A phenylalanine sits in a loop of bacterial 3-dehydroquinate dehydratase, its aromatic ring flanked in sequence by acidic residues. It belongs to the site addressed here by a helical minibinder of 81 residues, a site that also takes in a short strand, a largely nonpolar helix and the target's amino terminus.

Target sequence: MDLKTLRTTDQRWEIALLSGPNTTSQLQPADAFERELHMWGDSLGIAVQHFQSNHEGKLLEYVHANAGHVNGFLVNPGGLVRVGESLRHVLKDAKKPAIEVHLSQEELRGESIFAPSVTGIFAGPGRHAVLGALVALSLALDDLDFLNPEGTSEINRSHGNPRSLYG

Starting binder: SEEALMQYLELIKANFDAIRALPREERRRVGLERNVRLLDAKSIREFIDGAAEFADFLEEEFPDSPAVAEARARVERARAQ

Modelled complex:
Amino acid sequence: MDLKTLRTTDQRWEIALLSGPNTTSQLQPADAFERELHMWGDSLGIAVQHFQSNHEGKLLEYVHANAGHVNGFLVNPGGLVRVGESLRHVLKDAKKPAIEVHLSQEELRGESIFAPSVTGIFAGPGRHAVLGALVALSLALDDLDFLNPEGTSEINRSHGNPRSLYG
Amino acid sequence: SEEALMQYLELIKANFDAIRALPREERRRVGLERNVRLLDAKSIREFIDGAAEFADFLEEEFPDSPAVAEARARVERARAQ
């Protein structure tokens, strides 16, 4: 499947998927999911990396360590969906676009606290929610006016130099 | 199937393009209020049905937008298959 035809630029964005507590059973077998992510990334012309932890603190450290070179995040909060305020704040402070992802609507049933820190939410269908979110985030990164409808001055320099988004 | 997946992804792009083509003020209103519900689908079929509802809304609000007409055309193509 050639997904580059969906893109409006050929910029190779770097996107990180964060997976929170209790998401491992949905991502098994882990090797197959990692290969699938890389294949989807190659099909879109982007670089995708994935970090899963049951420890919120490790997710925070991952964001801090990677926000300088990552252009955007996908977040599957898992067990943090209603209580992960620290993760929500670090994602907001990273000033990178983020999309919240759940592999099913049952995972999202009830309210998520992540709305202030994300551009959108994908809940299903299964693993294709991740693919749909990768497409949506890539399209948004290709056109910064979509990410900042009030104007583009705050994120305009980040579009041209991913490593300087926080500098 | 691969065809259903490609239609799903093309609908995401069509919705993005329709929202992007709106005046900046309307983009914020439509994007913030509607985007979450369209992205909240438990199946590809449910996503296509939601995209049809979104197309109805966009056509009513912005009947002269070419990007809205393109989003409708992609929805109808997906529903026919």

All structures here, and all verdicts on whether a mutation helps binding, are computed rather than measured. Each mutant is built from the best binder so far, the incumbent, and compared with it.

The first mutant changes binder isoleucine 44 to leucine, in the third helix, where isoleucine grazes target Pro125 and His128. Carrying leucine, the binder is predicted to attach about as firmly, so the starting design remains the incumbent. Leu44 makes no lasting target contact, which suggests that those light touches matter little.

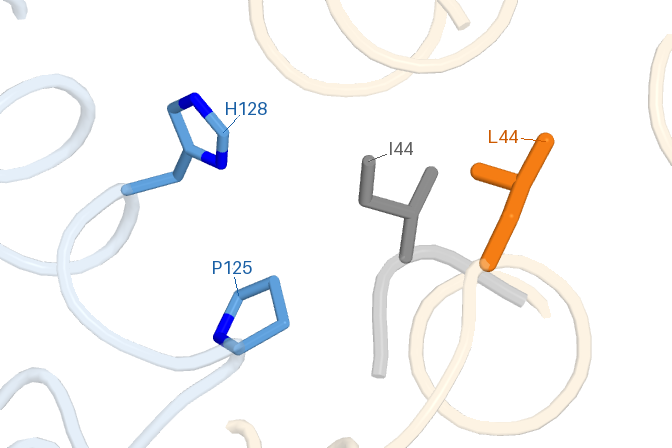
Isoleucine 44 to leucine, with the old side chain gray, the new one orange, and target Pro125 and His128 blue. In every panel, a dashed line is a polar contact in that particular model; the text follows the consensus of the predictions, so the two can differ.

The next mutant pairs leucine 5 to phenylalanine with arginine 28 to tyrosine. Binder Leu5, in the first helix, rests against target Met1 and His128; binder Arg28, in the second, meets target Pro149 and forms a salt bridge with Glu150. Predicted affinity after these mutations is reduced. Phe5 lies on target His128 and Leu131, Tyr28 keeps only Pro149, and the binder shifts, pulling its Tyr8 off target Pro125 and His128. Either the added bulk or the lost charge could be responsible.

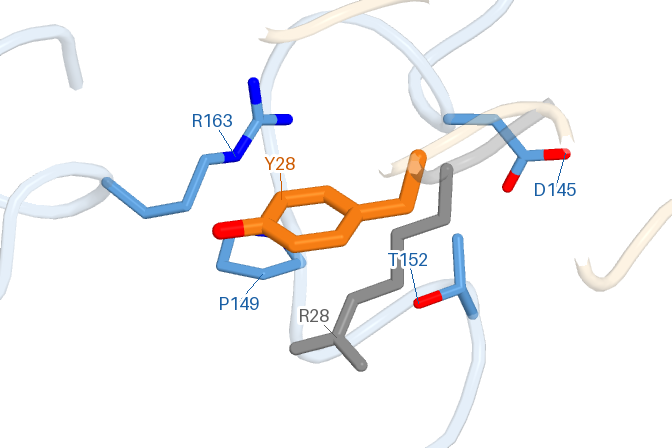
Arginine 28 to tyrosine near target Asp145, Pro149, Thr152 and Arg163, with the old binder overlaid on the new pose.

Arginine 28 to tyrosine now comes with phenylalanine 16 to alanine, at a first-helix position touching target Leu139, Ala140 and the loop phenylalanine, Phe146. Swap in both and the modelled binder ends up weaker. Ala16 reaches only Leu139, Tyr28 skims Phe146 and Pro149, and binder Arg24 loses its salt bridge to target Asp145. Lost packing and lost charge pairing may both contribute.

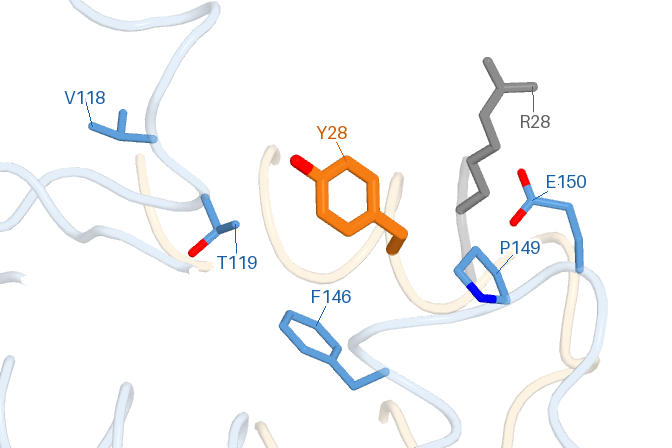
Arginine 28 to tyrosine, with target residues including Phe146, Pro149 and Glu150.

Phenylalanine 16 to histidine replaces the same ring, this time alone. Given histidine, predicted binding rises, and this mutant becomes the incumbent. His16 keeps target Leu139 and Phe146, while target Asp145 gains a salt bridge from binder Arg20 and a hydrogen bond to its backbone from binder Arg24. A smaller, polar ring plausibly suits this border between nonpolar and acidic surface.

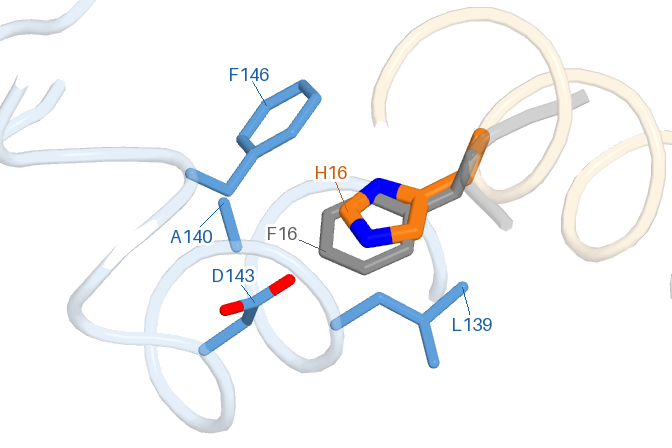
Phenylalanine 16 to histidine among target Leu139, Ala140, Asp143 and Phe146.

Isoleucine 19 to phenylalanine alters another first-helix residue lying against target Phe146. The mutation is computed to be unfavorable for binding. Phe19 still meets that ring, but binder Arg20 and Arg24 lose their bonds to target Asp145, perhaps because the larger side chain crowds the loop.

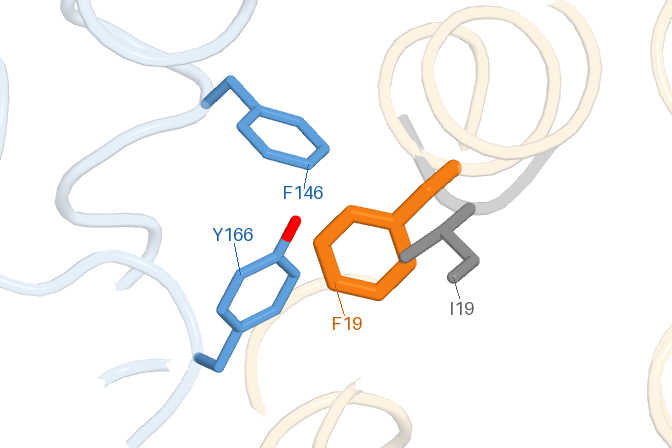
Isoleucine 19 to phenylalanine beside target Phe146 and Tyr166.

Isoleucine 44 to serine revisits the light contact with target Pro125 and His128. Carrying serine, the binder is expected to attach less firmly. Ser44 has no stable partner on the target, the binder moves, and its Tyr8 leaves target His128. Leucine gave up the same contact harmlessly, so nonpolar bulk here may support the binder's own structure.

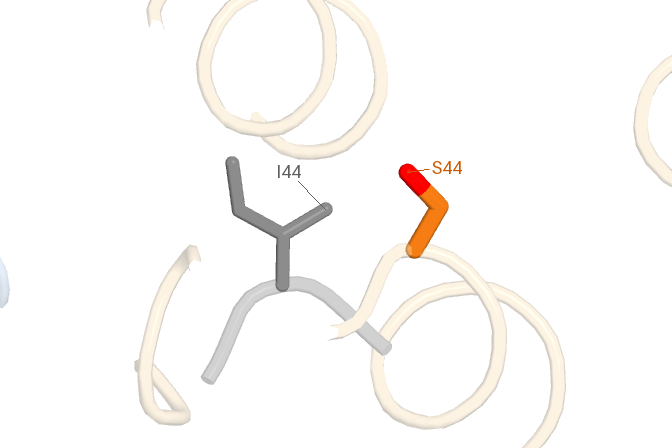
Isoleucine 44 to serine, with the old binder overlaid on the new pose and no target residue near enough to draw.

Leucine 5 to arginine puts a charge where the incumbent touches target Met1, His128 and Leu131. Computed affinity is greatly reduced. Arg5 keeps His128 and Leu131 but, like phenylalanine before it, loses Met1. This mostly nonpolar patch probably prefers a compact aliphatic side chain.

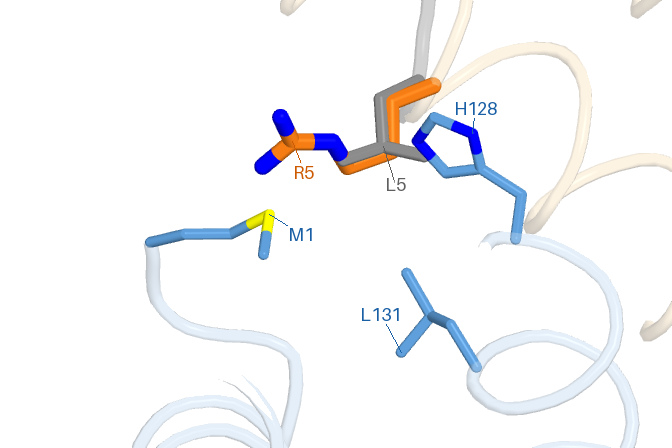
Leucine 5 to arginine beside target Met1, His128 and Leu131.

Tyrosine 8 to glutamine is combined with asparagine 35 to leucine. Binder Tyr8 nestles against target Pro125, His128 and Gly132 and hydrogen-bonds to the His128 backbone; binder Asn35, in the second helix, brushes target Gly120 and Ile121. With both swapped in, the binder is predicted to end up far weaker. Gln8 holds no steady contact, Leu35 finds target Phe122, and the binder repositions. Losing the well-seated ring is the likelier cause, though neither mutation is tested alone.

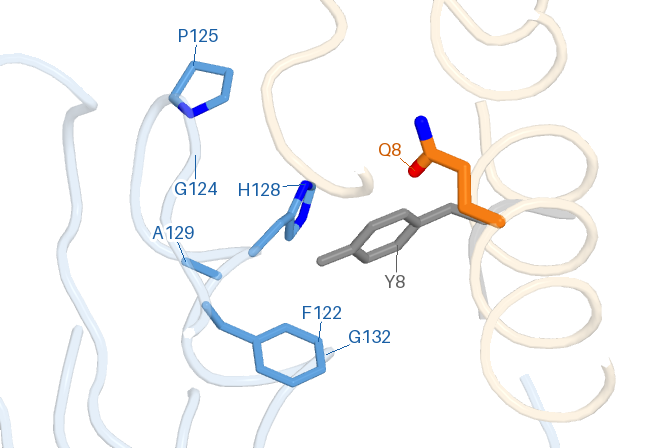
Tyrosine 8 to glutamine, with target residues including Phe122, Pro125, His128 and Gly132.

Another mutant joins arginine 20 to lysine with leucine 38 to glutamine. Binder Arg20 forms salt bridges with target Asp143 and Asp145 and leans on Phe146, whereas binder Leu38 has no regular target contact. Given this pair, modelled binding rises, and both mutations enter the incumbent. Lys20 retains Asp143 and Phe146, Gln38 grazes the target strand from Ile121 to Ala123, and binder Leu9 and Lys13 gain contacts with target Leu6. The benefit may be indirect and cannot be assigned to either mutation.

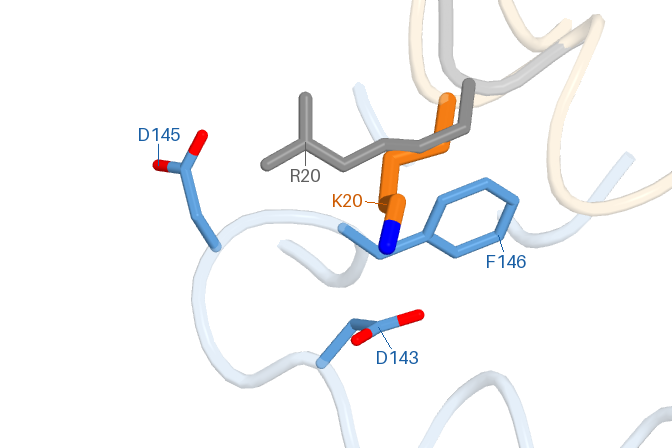
Arginine 20 to lysine beside target Asp143, Asp145 and Phe146.

Isoleucine 44 to glutamate replaces a side chain that now rests on target His128. The mutation is predicted to be unfavorable. Glu44 touches target Pro125 and His128 and even hydrogen-bonds to the latter, but the recent gains at target Leu6 vanish. A new hydrogen bond may not repay the cost of partly burying a charge.

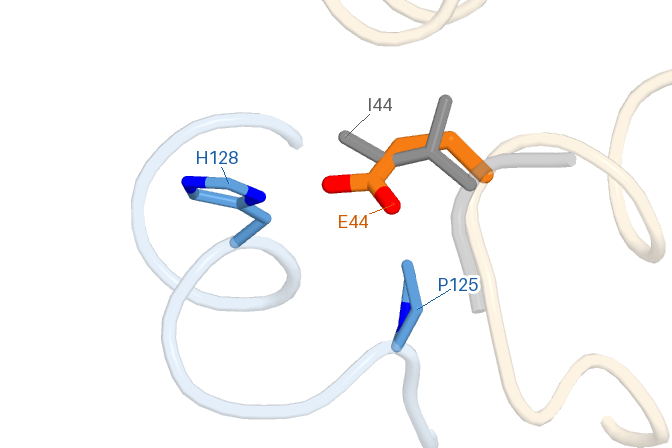
Isoleucine 44 to glutamate beside target Pro125 and His128.

Isoleucine 44 to valine trims the same neighbor of target His128 by a carbon. Carrying valine, the binder attaches less firmly in the model. Val44 only brushes target Pro125, consistent with a need for a nonpolar side chain as large as leucine.

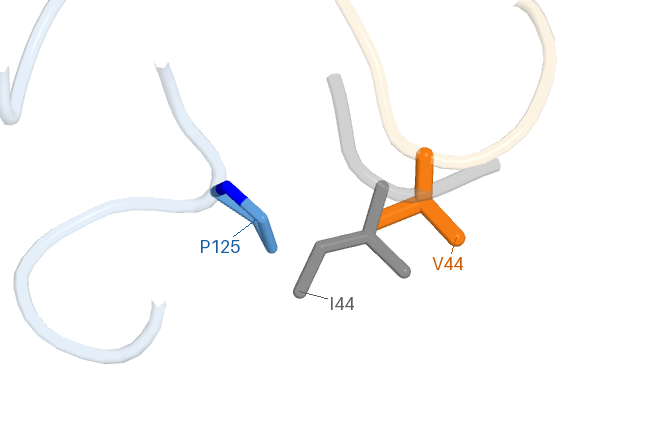
Isoleucine 44 to valine near target Pro125, with the old binder overlaid on the new pose.

Lysine 13 to serine shortens a first-helix residue that spans target Leu6 and Leu139 and hydrogen-bonds to the Leu6 backbone. Expected affinity is sharply reduced. Ser13 scarcely reaches either leucine, and binder Leu9 also loses target Leu6. Lysine probably serves twice over, packing with its hydrocarbon stem and bonding with its tip.

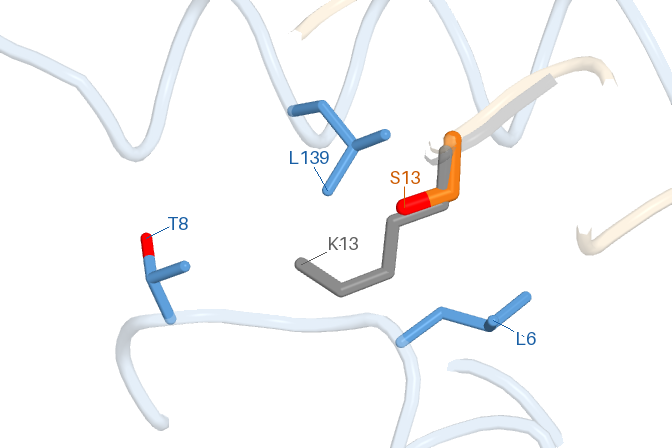
Lysine 13 to serine among target Leu6, Thr8 and Leu139.

Glutamate 2 to lysine reverses a charge that lies against target Met1. Swap it in and predicted binding ends up much like that of the incumbent, which stays. Lys2 still touches Met1 despite a shift in pose, so the sign of this charge seems unimportant.

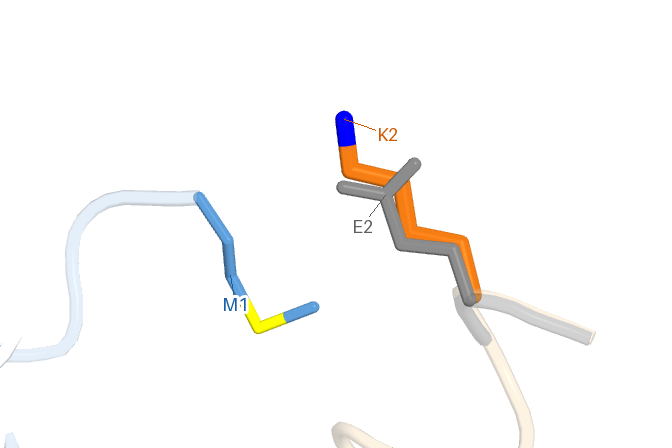
Glutamate 2 to lysine beside target Met1.

Isoleucine 19 to tyrosine comes with arginine 34 to phenylalanine. The isoleucine sits on target Phe146, and the arginine skims target Phe122. Given both, computed binding drops steeply. Tyr19 contacts target Phe146 and Leu165, Phe34 finds no lasting partner, and binder Lys13 and Arg27 lose hydrogen bonds to the target backbone. A ring at position 19 may again be too bulky, although position 34 could share the blame.

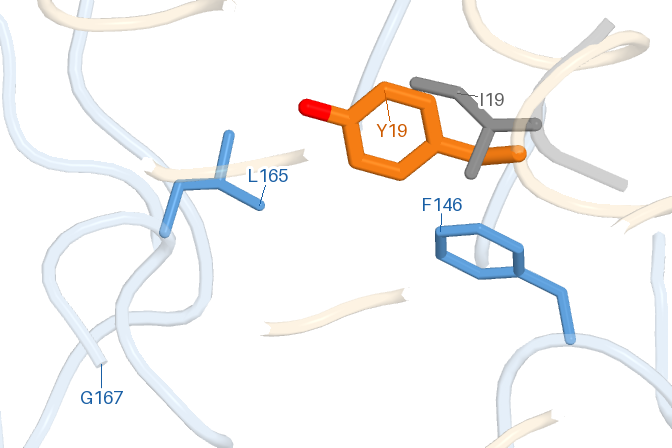
Isoleucine 19 to tyrosine near target Phe146, Leu165 and Gly167.

Isoleucine 19 to lysine offers target Phe146 a flexible, charged neighbor instead. The model finds this unfavorable for binding. Lys19 keeps that contact, and binder Asn35 gains a hydrogen bond to the backbone of target Ile121, so the contacts do not explain the decline.

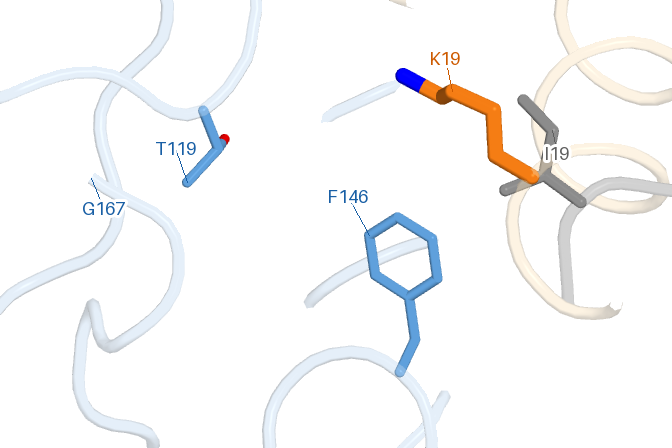
Isoleucine 19 to lysine near target Thr119, Phe146 and Gly167.

Arginine 27 to leucine changes a second-helix residue that touches target Phe146 and hydrogen-bonds to the Asp145 backbone. Carrying leucine, the binder is predicted to hold on less firmly. Leu27 makes no stable target contact, the pose changes, and binder Lys13 loses its bond to target Leu6. Arginine's reach and polar tip apparently help secure the loop.

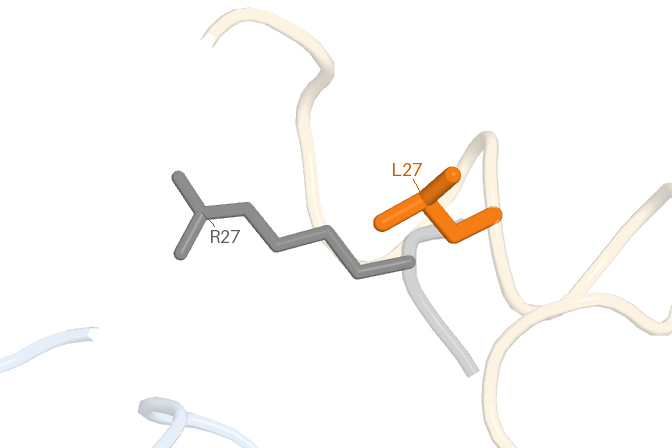
Arginine 27 to leucine, with the old binder overlaid on the new pose and no target residue within drawing range.

Leucine 39 to arginine falls in a binder loop, where leucine lightly touches target Gln105, Leu108, Ile121 and Ala123. Predicted affinity is improved, making this mutant the incumbent. In a shifted pose, Arg39 settles against Leu108 and Ile121, the backbones of binder Arg39 and Ala41 hydrogen-bond to that of target Ala123, and binder Phe47 meets target Phe122. No salt bridge appears, so the gain probably comes from a closer fit along the strand.

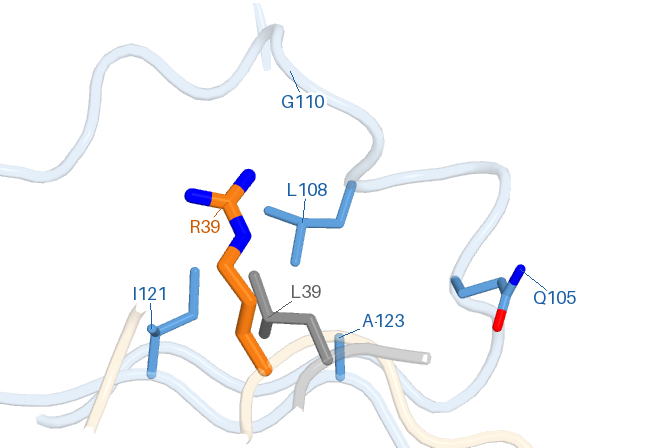
Leucine 39 to arginine among target Gln105, Leu108, Gly110, Ile121 and Ala123.

Arginine 28 to proline replaces the salt-bridge partner of target Glu150. Swap in proline and the modelled binder ends up much weaker. Pro28 has no steady target contact, and binder Ala41 and Phe47 release the strand. Besides removing the charge, proline may distort the second helix, since it lacks a backbone amide hydrogen.

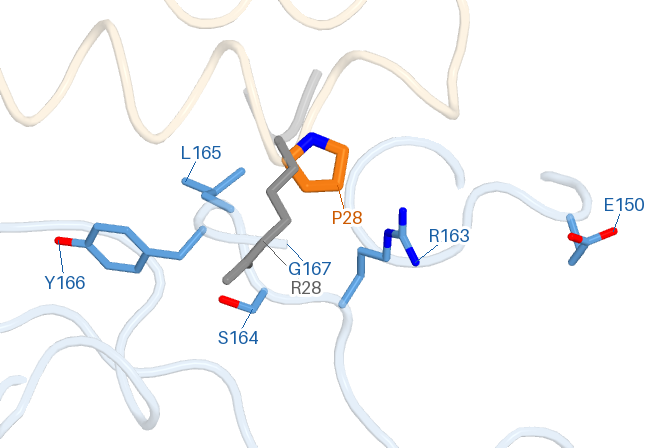
Arginine 28 to proline, with target Glu150 and the stretch from Arg163 to Gly167.

The best design overall carries phenylalanine 16 to histidine, arginine 20 to lysine, leucine 38 to glutamine and leucine 39 to arginine. It is predicted to bind far better than the start, and its interface is modelled with confidence.

Final binder: SEEALMQYLELIKANHDAIKALPREERRRVGLERNVRQRDAKSIREFIDGAAEFADFLEEEFPDSPAVAEARARVERARAQ

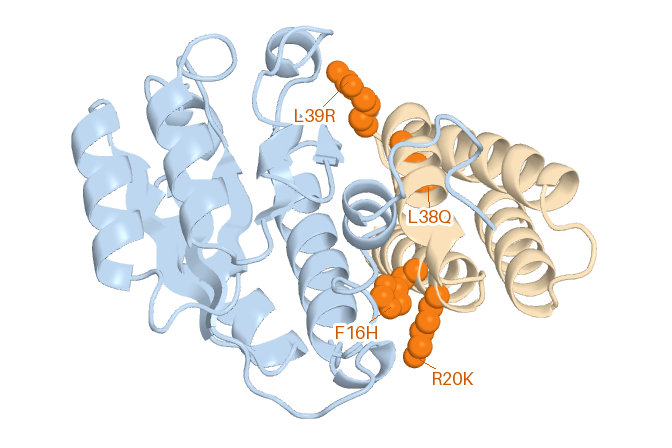
The final complex, with the target pale blue, the binder pale orange and the mutated side chains as orange spheres.

The predictions favor a binder whose first helix carries much of the interface: compact, nonpolar Leu5 against target Met1 and Leu131, aromatic Tyr8 against target His128, and long Lys13 reaching target Leu6. Around target Phe146, they favor a small polar ring at binder position 16 and isoleucine at 19, with binder Lys20, Arg27 and Arg28 offering basic side chains to the acidic loop. Along the target strand, they favor binder Arg39 and backbone pairing with target Ala123; binder Gln38 and Lys20 are supported only as a pair. Binder position 44 does best with isoleucine or leucine, while position 2 accepts either charge. The predictions argue against shortening the side chains at binder positions 13, 27 or 44, placing arginine at 5 or glutamate at 44, putting a ring or lysine at 19, and introducing proline at 28.